The target was a CBM2 domain-containing protein from Micromonosporaceae, and the sequence used may be just one domain of it. Its site was a face of beta strands, made up largely of small and polar side chains, together with the neighbouring loops.

Target sequence: MSHRSFAVAAGFAASLLMPVAPAAAAADEVCNIGYVTNGDTRSFTAGIVITNIGPSTLYGWTLKFSLPAGQTFINGWEADFKVDGQDVTGTSLQYNKDVQRGGSVTVGFNAHGNATTPGPAEFRVNNYVCTTG

Starting design, a helical minibinder of 90 residues: SLMEFMKKISQLKNELYGFATYLARKLKKGEFENPQDALIAFLELAEELQKEFGETKDAFPGIDSSEYLQRFMFLVNASEKKIKEEIAKS

Predicted structure:
């Protein structure tokens, strides 16, 4: 009798005792990156969609990634970009710095070279390694 | 203001890509009886969001929106490509 209909109150308990959280998220997953490109063999445009999949609001963010060999950063938008060789750092702007749970920000850039699949091997936001896809 | 314009455009991009990601995940899980329905649903939302972009442009006539439109349309086209690629696998 201990496994029966009394567990049905879980919906009530969830509304009062447990916060609504992304229960499916792994404990250390904070960010997800969507990476999309379009272009030709000489140049391309990339979009980077940063999604907060963690437990709390991001207050300011710093995006870091490295371009594969053969690609050269030209310019970007919706972040303040700094480039050191292949290493790219994008810092949030005033209007997009606060990203609530489940929220997203899109940034983008143009580059010389041919876009690769897969793109950059790793993206970090605020030093967390992001999931991709 | 430019800030208000940028916030609205950011919301449109988030809605567009968020829906594309949702559809792509459902396609990967085999949750569409007809995979082409995912593409139809995406294109319907994309058309609505393009209309909202136009309304936003009209609401902020002092802002040159040409580069922002190009960036928005890049994301539309890239998202459609993502969905078509997933349909081709199913």
């Amino acid at each position: 009798m201990s496994h029966r209909s009394f567990a049905v109150a879980a919906g009530f308990a969830a509304s009062l005792l447990m916060p609504v959280a992304p229960a499916a998220a792994a404990a250390d997953e904070v960010c997800n990156i969507g990476y999309v490109t379009n272009g030709d063999t000489r140049s391309f445009t990339a979009g980077i969609v940063i999604t907060n999949i963690g437990p709390s609001t991001l207050y300011g963010w710093t995006l870091k990634f490295s371009l594969p060999a053969g690609q050269t950063f030209i310019n970007g938008w919706e972040a303040d970009f700094k480039v050191d060789g292949q290493d790219v750092t994008g810092t949030s702007l005033q209007y997009n710095k606060d990203v609530q749970r489940g929220g997203s920000v899109t940034v983008g850039f143009n580059a010389h070279g041919n876009a690769t699949t897969p793109g950059p091997a790793e993206f970090r936001v605020n030093n967390y390694v992001c999931t991709t896809g | 203001s430019l800030m208000e314009f940028m916030k609205k455009i950011s919301q449109l991009k988030n809605e567009l890509y968020g829906f594309a990601t949702y559809l792509a995940r459902k396609l990967k899980k085999g949750e569409f009886e007809n995979p082409q329905d995912a593409l139809i649903a995406f294109l319907e939302l994309a058309e609505e969001l393009q209309k909202e972009f136009g309304e936003t442009k009209d609401a902020f006539p002092g802002i040159d929106s040409s580069e922002y439109l190009q960036r928005f349309m890049f994301l539309v086209n890239a998202s459609e490509k993502k969905i078509k690629e997933e349909i081709a696998k199913s």

All structures and binding outcomes here were computed predictions, and none was measured in an experiment.

The starting binder met the target with its first and third helices. Helix 1 ran from the target's Q94 and Y95, past E78, to S104 and V49. Helix 3 lay against the target's W77 and the strands carrying V36 and G47. Every swap below was made in the binder, on the best design so far.

The first trial, K7->L/R71->A, was predicted to hurt binding badly. The binder's K7 had grazed target Y95, and its R71 had rested on target W77, but the variant could not be placed reliably on the target. Arginine suits the face of a tryptophan ring, and alanine was probably too short to replace it, although the two swaps were not tested apart.

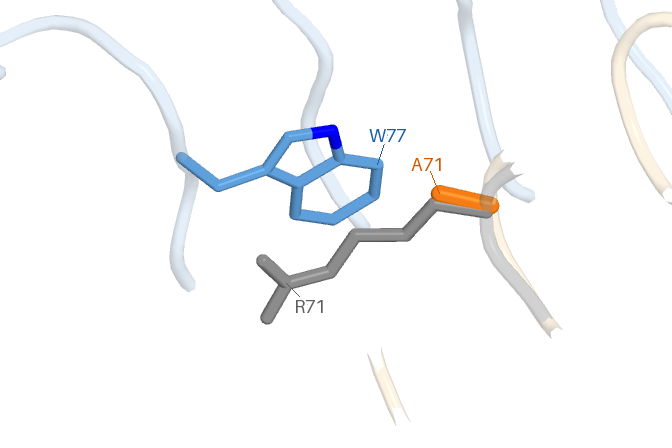
R71->A is shown beside target W77, with the variant laid onto the earlier pose, the old side chain in gray, the new one in orange and the target in blue. These views use one predicted model apiece and draw its polar contacts as dashes; the text goes by what most predictions agree on, which may be fewer bonds.

In terms of predicted binding, K81->I was a large step backward. The binder's K81, in helix 3, had hydrogen-bonded to the backbone of target T37, and no convincing complex formed after the swap. An isoleucine side chain cannot donate that bond, which suggested a need for a long, polar residue here.

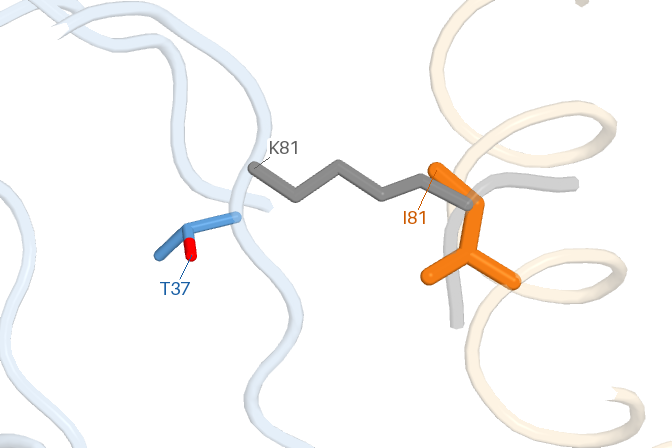
K81->I is shown beside target T37.

Following N14->L/A78->V, the modelled complex was far less stable. The binder's N14 had touched target S104 and hydrogen-bonded to its backbone, while its A78 had sat against target V36. The variant had no dependable binding position. Leucine's inability to make the hydrogen bond and valine's extra bulk were both possible causes.

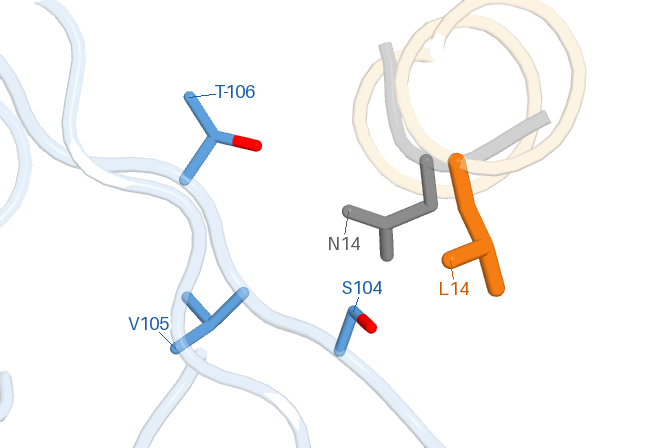
N14->L is shown with target S104, V105 and T106.

The next trial, K7->R/R71->L, greatly weakened predicted binding. With no reliable placement, neither the binder's light touch on target Y95 nor its packing against target W77 could be confirmed. Leucine offered more hydrophobic surface than alanine, so arginine's reach or charge may have mattered, though position 7 had again changed too.

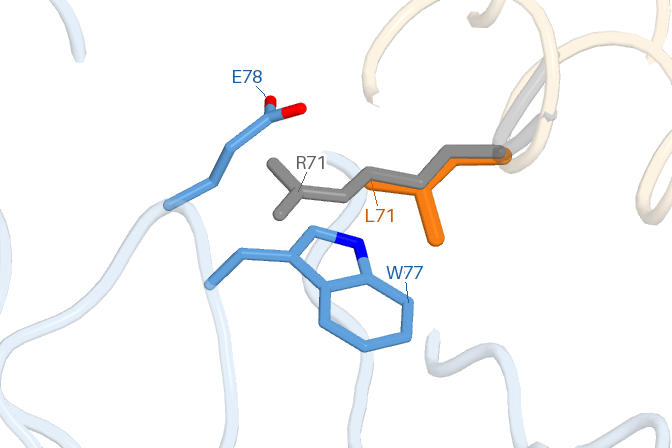
R71->L is shown with target W77 and E78, with the variant laid onto the earlier pose.

For predicted binding, M6->A/A78->V was a step back from the best design so far. The binder's A6 still reached target Y95 but lost methionine's contact with target E78, and its V78 stayed on target V36. Elsewhere, binder N14 gained a hydrogen bond to target T106. However, the binder's K13, F74 and K81 lost their respective contacts with target T106, V36 and the T37 backbone. Shrinking one side chain while enlarging another may have disturbed how the helices sat.

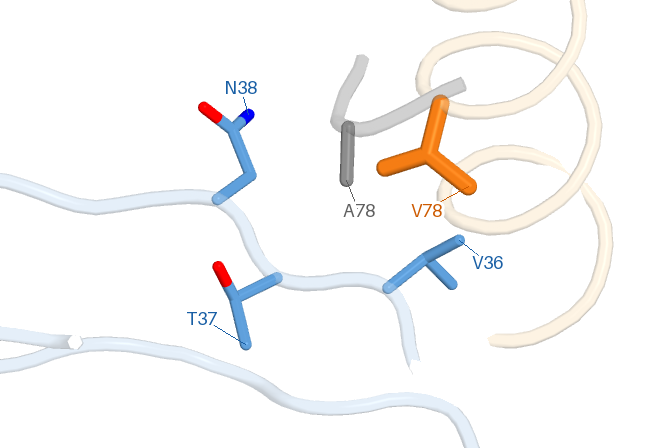
A78->V is shown with target V36, T37 and N38.

After M3->L/K81->M, the complex was predicted to be much less stable. The binder's M3 had lain against target Q94 and Y95, and the variant found no clear seat. Methionine kept much of lysine's length but could not donate a hydrogen bond to target T37. This fit the earlier isoleucine result, although the branched leucine may also have contributed.

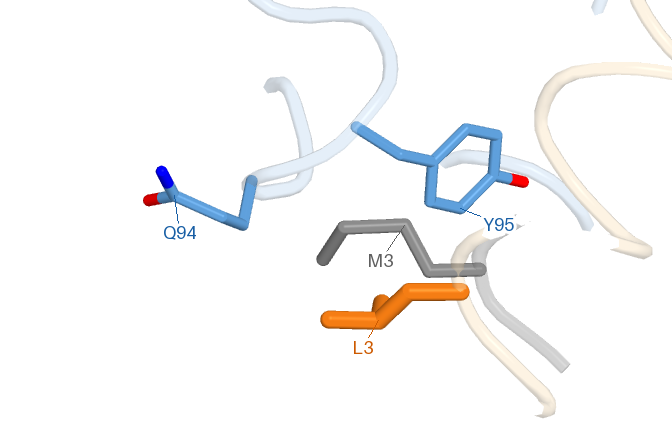
M3->L is shown with target Q94 and Y95.

Next came R25->Q/R71->E, which severely hurt computed binding. The binder's R25 had only brushed target G133, whereas its R71 had covered target W77. No trustworthy arrangement emerged. The pair removed positive charge and put an acid near target E78, so repulsion was one plausible cause.

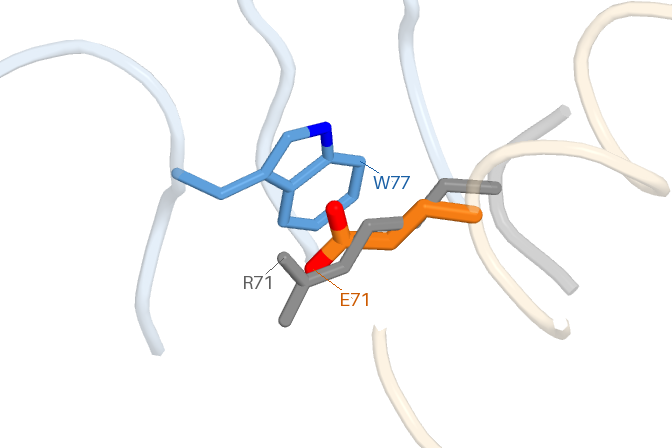
R71->E is shown beside target W77.

In modelled binding, K13->Q/N14->L fell far behind the best design so far. The binder's K13 had formed a salt bridge with target E78 and leaned on target T106. Glutamine lacked the charge for that bridge, and leucine could not hydrogen-bond to target S104. Either loss might explain why the variant had no well-defined pose.

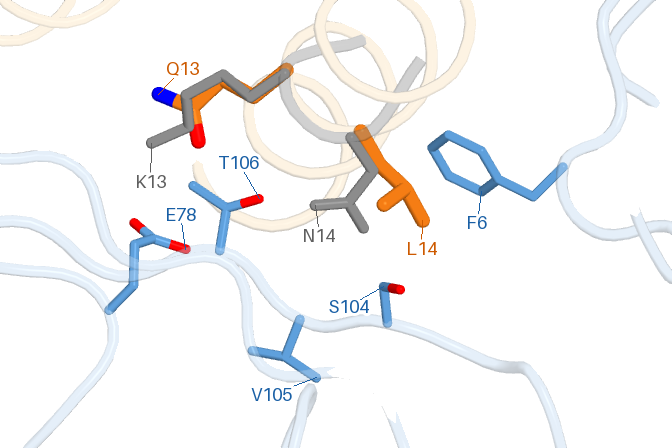
K13->Q/N14->L is shown with target E78, S104, V105 and T106.

With R71->F/F74->L, the predicted complex became far less stable. The binder's F74 had spread across target V36, T37, N38, T45, A46 and G47, and the variant could not be positioned with confidence. A flat ring probably suited the shallow surface over that glycine better than leucine did, but the simultaneous loss of binder R71 left the cause open.

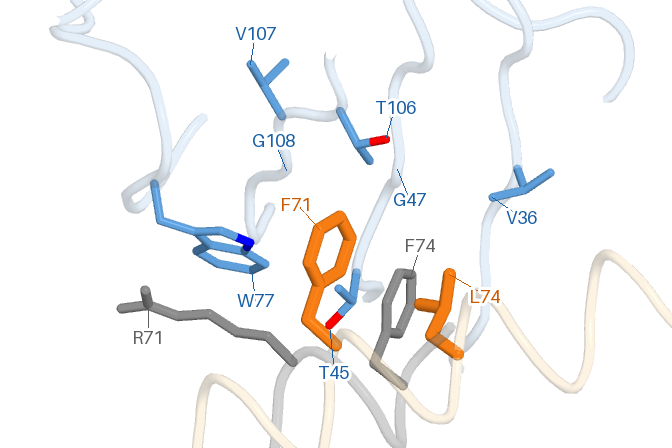
R71->F/F74->L is shown with target residues including V36, T45, G47 and W77.

The single swap N14->E was predicted to help binding. The binder's E14 kept both the packing and the backbone hydrogen bond at target S104, and it also reached target G103. The longer polar side chain may have added contact without giving up hydrogen bonding. This variant replaced the starting sequence as the best design so far.

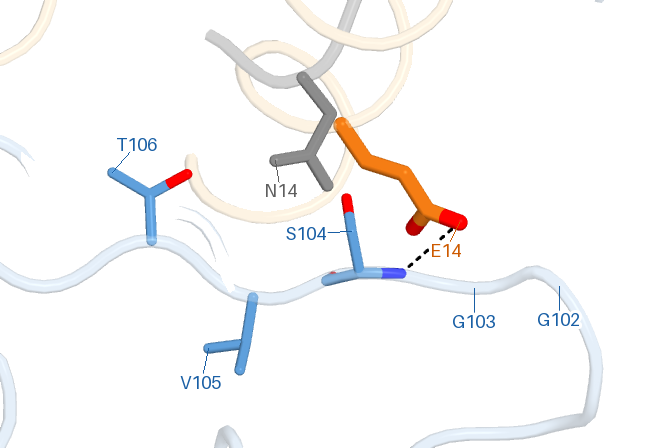
N14->E is shown with target G102 through T106.

In terms of expected binding, E15->A/Y22->L was a step backward. The binder's E15 had made a salt bridge and a backbone hydrogen bond with R4, near the target's N terminus. Alanine held no lasting contact, and neither residue at binder position 22 did. The binder shifted, and its E48 and E52 also lost their salt bridges to target R4. Removing the acid seemed the likelier cause.

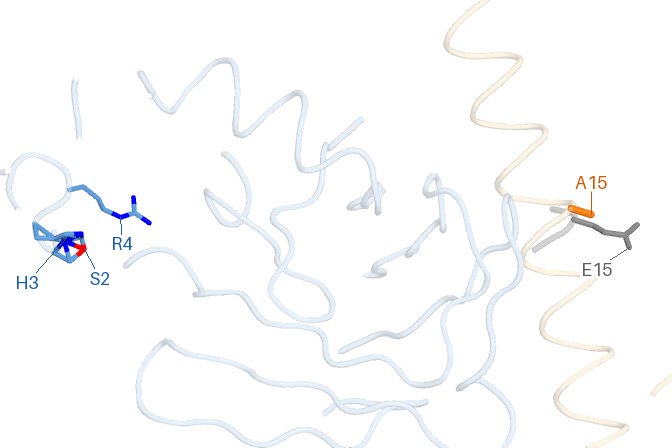
E15->A is shown with target S2, H3 and R4.

Following Y22->I/L49->D, the computed complex was less stable. Binder position 22 again had no steady partner. In helix 2, L49 had lightly touched target R4, whereas aspartate made no regular contact. The pose moved, and binder E48 lost its salt bridge to that arginine. A charge in place of leucine may have unsettled the binder's own packing.

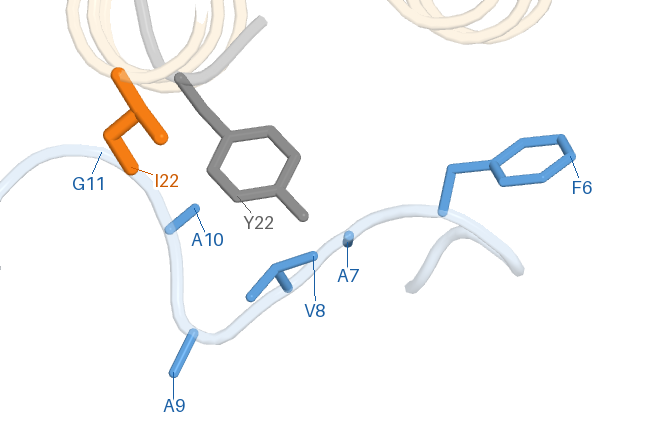
Y22->I is shown with target F6 through G11.

The trial of T21->E/S79->Y greatly helped predicted binding. Neither original residue had held a steady contact with the target. The binder's Y79 now lay against target V36, and its E21 just reached target G133. The pose shifted, separating binder Y17 from target G34 and breaking the salt bridges from binder E15 and E48 to target R4. An aromatic ring covering an exposed valine was a plausible source of the gain, but neither swap was tested alone. Both were carried forward.

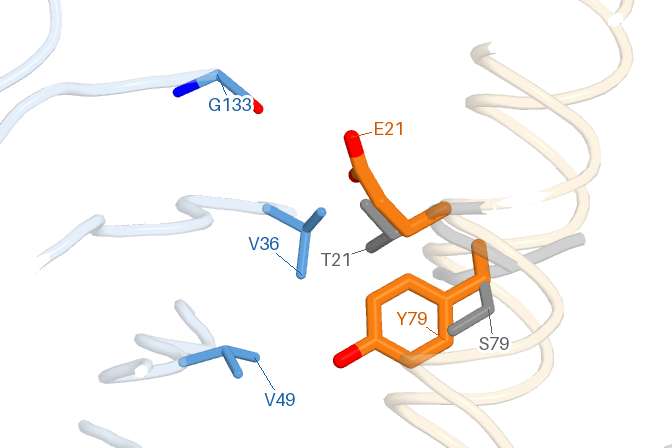
T21->E/S79->Y is shown with target V36, V49 and G133.

For predicted binding, Y22->L alone was about level with the best design so far, and it was not kept. Neither tyrosine nor leucine engaged the target consistently, which probably explained the tolerance.

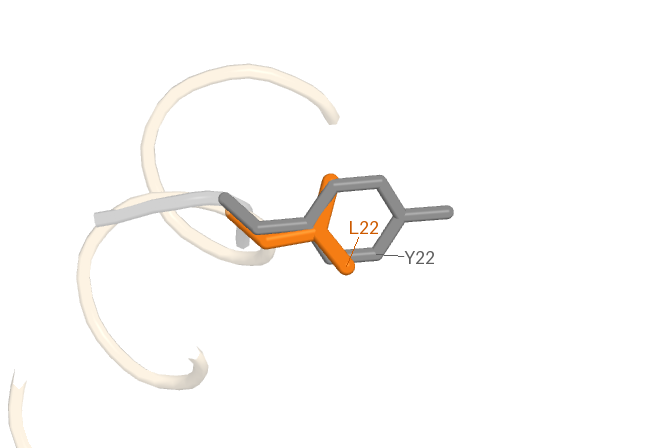
Y22->L is shown with no target residue near enough to draw.

After K13->T/F42->Y, the modelled complex was much less stable. The binder's T13 still touched target T106, but the salt bridge to target E78 was gone. Binder M6 also left that glutamate, while binder R71 formed a new salt bridge with it. Position 42, in helix 2, had no steady target contact before or after. Losing the lysine was the more visible explanation, though an effect on the binder's fold remained possible.

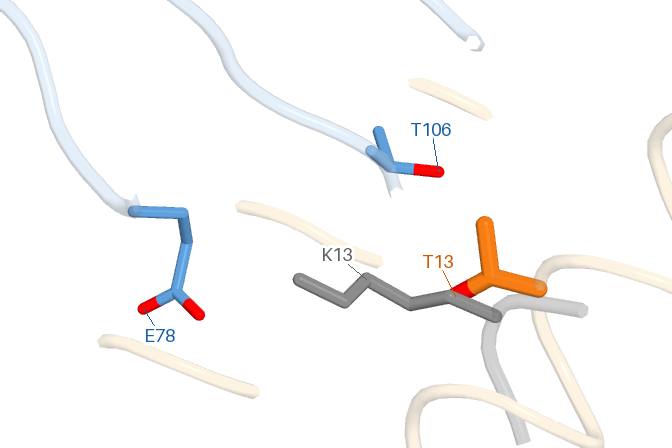
K13->T is shown with target E78 and T106.

The pair R71->E/K81->Y sharply reduced predicted binding. The binder adopted a different pose, in which position 71 left target W77 to touch target V105 and hydrogen-bond with target T106. This placed the new glutamate close to the like charge of target E78. Binder Y81 lost even the light contact that lysine had been making with target T37 and N38. The new hydrogen bonds apparently could not offset the repulsion and lost contacts.

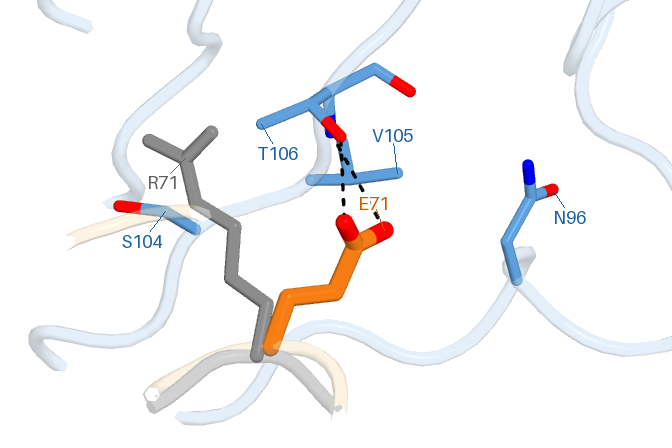
R71->E is shown with target N96, S104, V105 and T106, with the old binder laid onto the new pose.

In computed binding, M3->S/K13->L was a major setback. The binder's M3 had rested on target Q94 and its K13 had paired with target E78, but the variant had no credible pose. Serine offered little packing surface, and leucine no charge. Every replacement of K13 had fared poorly, although always alongside another swap.

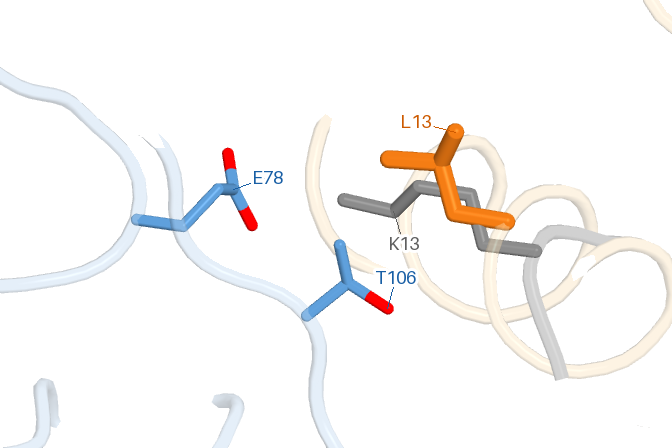
K13->L is shown with target E78 and T106.

Following M6->F/E14->L, the complex was expected to be far less stable. The binder's M6 had fitted against target E78 and Y95, and its E14 had hydrogen-bonded to the backbone of target S104. No reliable placement remained. A rigid ring may have crowded the space that flexible methionine filled, and leucine again removed the polar group at position 14.

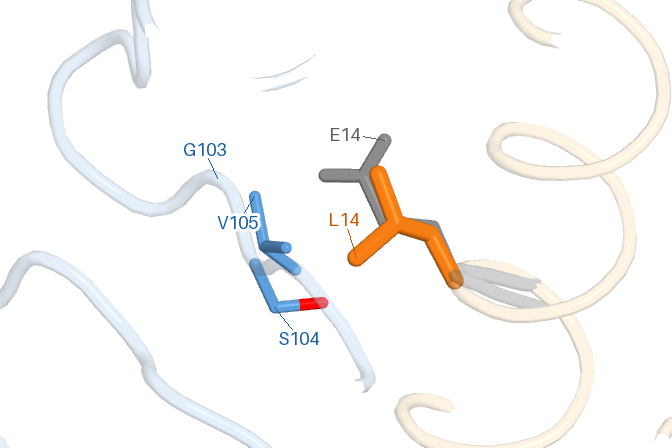
E14->L is shown with target G103, S104 and V105, with the variant laid onto the earlier pose.

Then came E14->N/Y17->G, which helped predicted binding and was kept. The binder's restored N14 lay against target S104 and V105, and its hydrogen bond now went to the backbone of target T106 instead of S104. Binder Y17 had pressed on target V49, whereas glycine only skimmed V49 and T106. As the pose shifted, binder S10 gained a hydrogen bond to target E78 and contact with target Y95, and binder M3 moved from target Q94 to Y95. The binder's M6 and K13 stopped packing against target E78 and T106, respectively. Removing the bulky ring may have let helix 1 settle differently, but the two swaps were not separated.

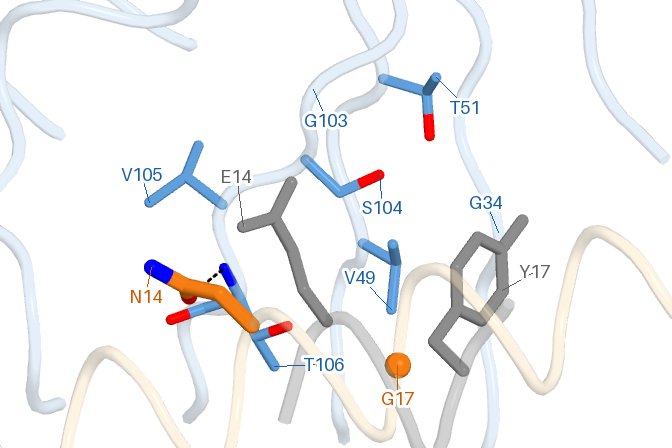
E14->N/Y17->G is shown with target residues including G34, V49, S104, V105 and T106.

That variant was the best overall and was predicted to bind far better than the start, with a confidently modelled interface. Its net changes were Y17->G/T21->E/S79->Y.

Final sequence: SLMEFMKKISQLKNELGGFAEYLARKLKKGEFENPQDALIAFLELAEELQKEFGETKDAFPGIDSSEYLQRFMFLVNAYEKKIKEEIAKS

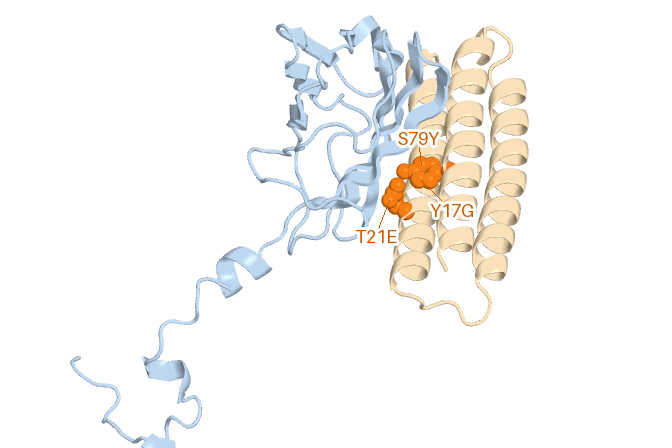
The whole final complex is shown with the target in pale blue, the binder in pale orange and the side chains that differ from the start as orange spheres.

On binder helix 1, the predictions favored a positive charge at position 13 for target E78 and a polar hydrogen-bonding residue at 14 for the target's S104 to T106 strand. The binder's M3, M6, K7 and S10 gathered around target Y95. Glycine at 17 did well alongside N14, and in that design binder E21 lay on target G34 and V49 while binder R25 hydrogen-bonded to target N32.

On helix 3, they favored arginine at 71 against target W77, phenylalanine at 74 over the patch around target G47, and lysine at 81 for the backbone of target T37. Target V36 was covered by the binder's small A78, long K82 and aromatic Y79, which also reached target V49.

The predictions argued against hydrophobic replacements at binder positions 14 and 81, neutral residues at 13, and giving up the arginine at 71, including for an acid near target E78. Of these warnings, only the one at 81 was backed by a swap tested alone, and the rest were inferred from pairs.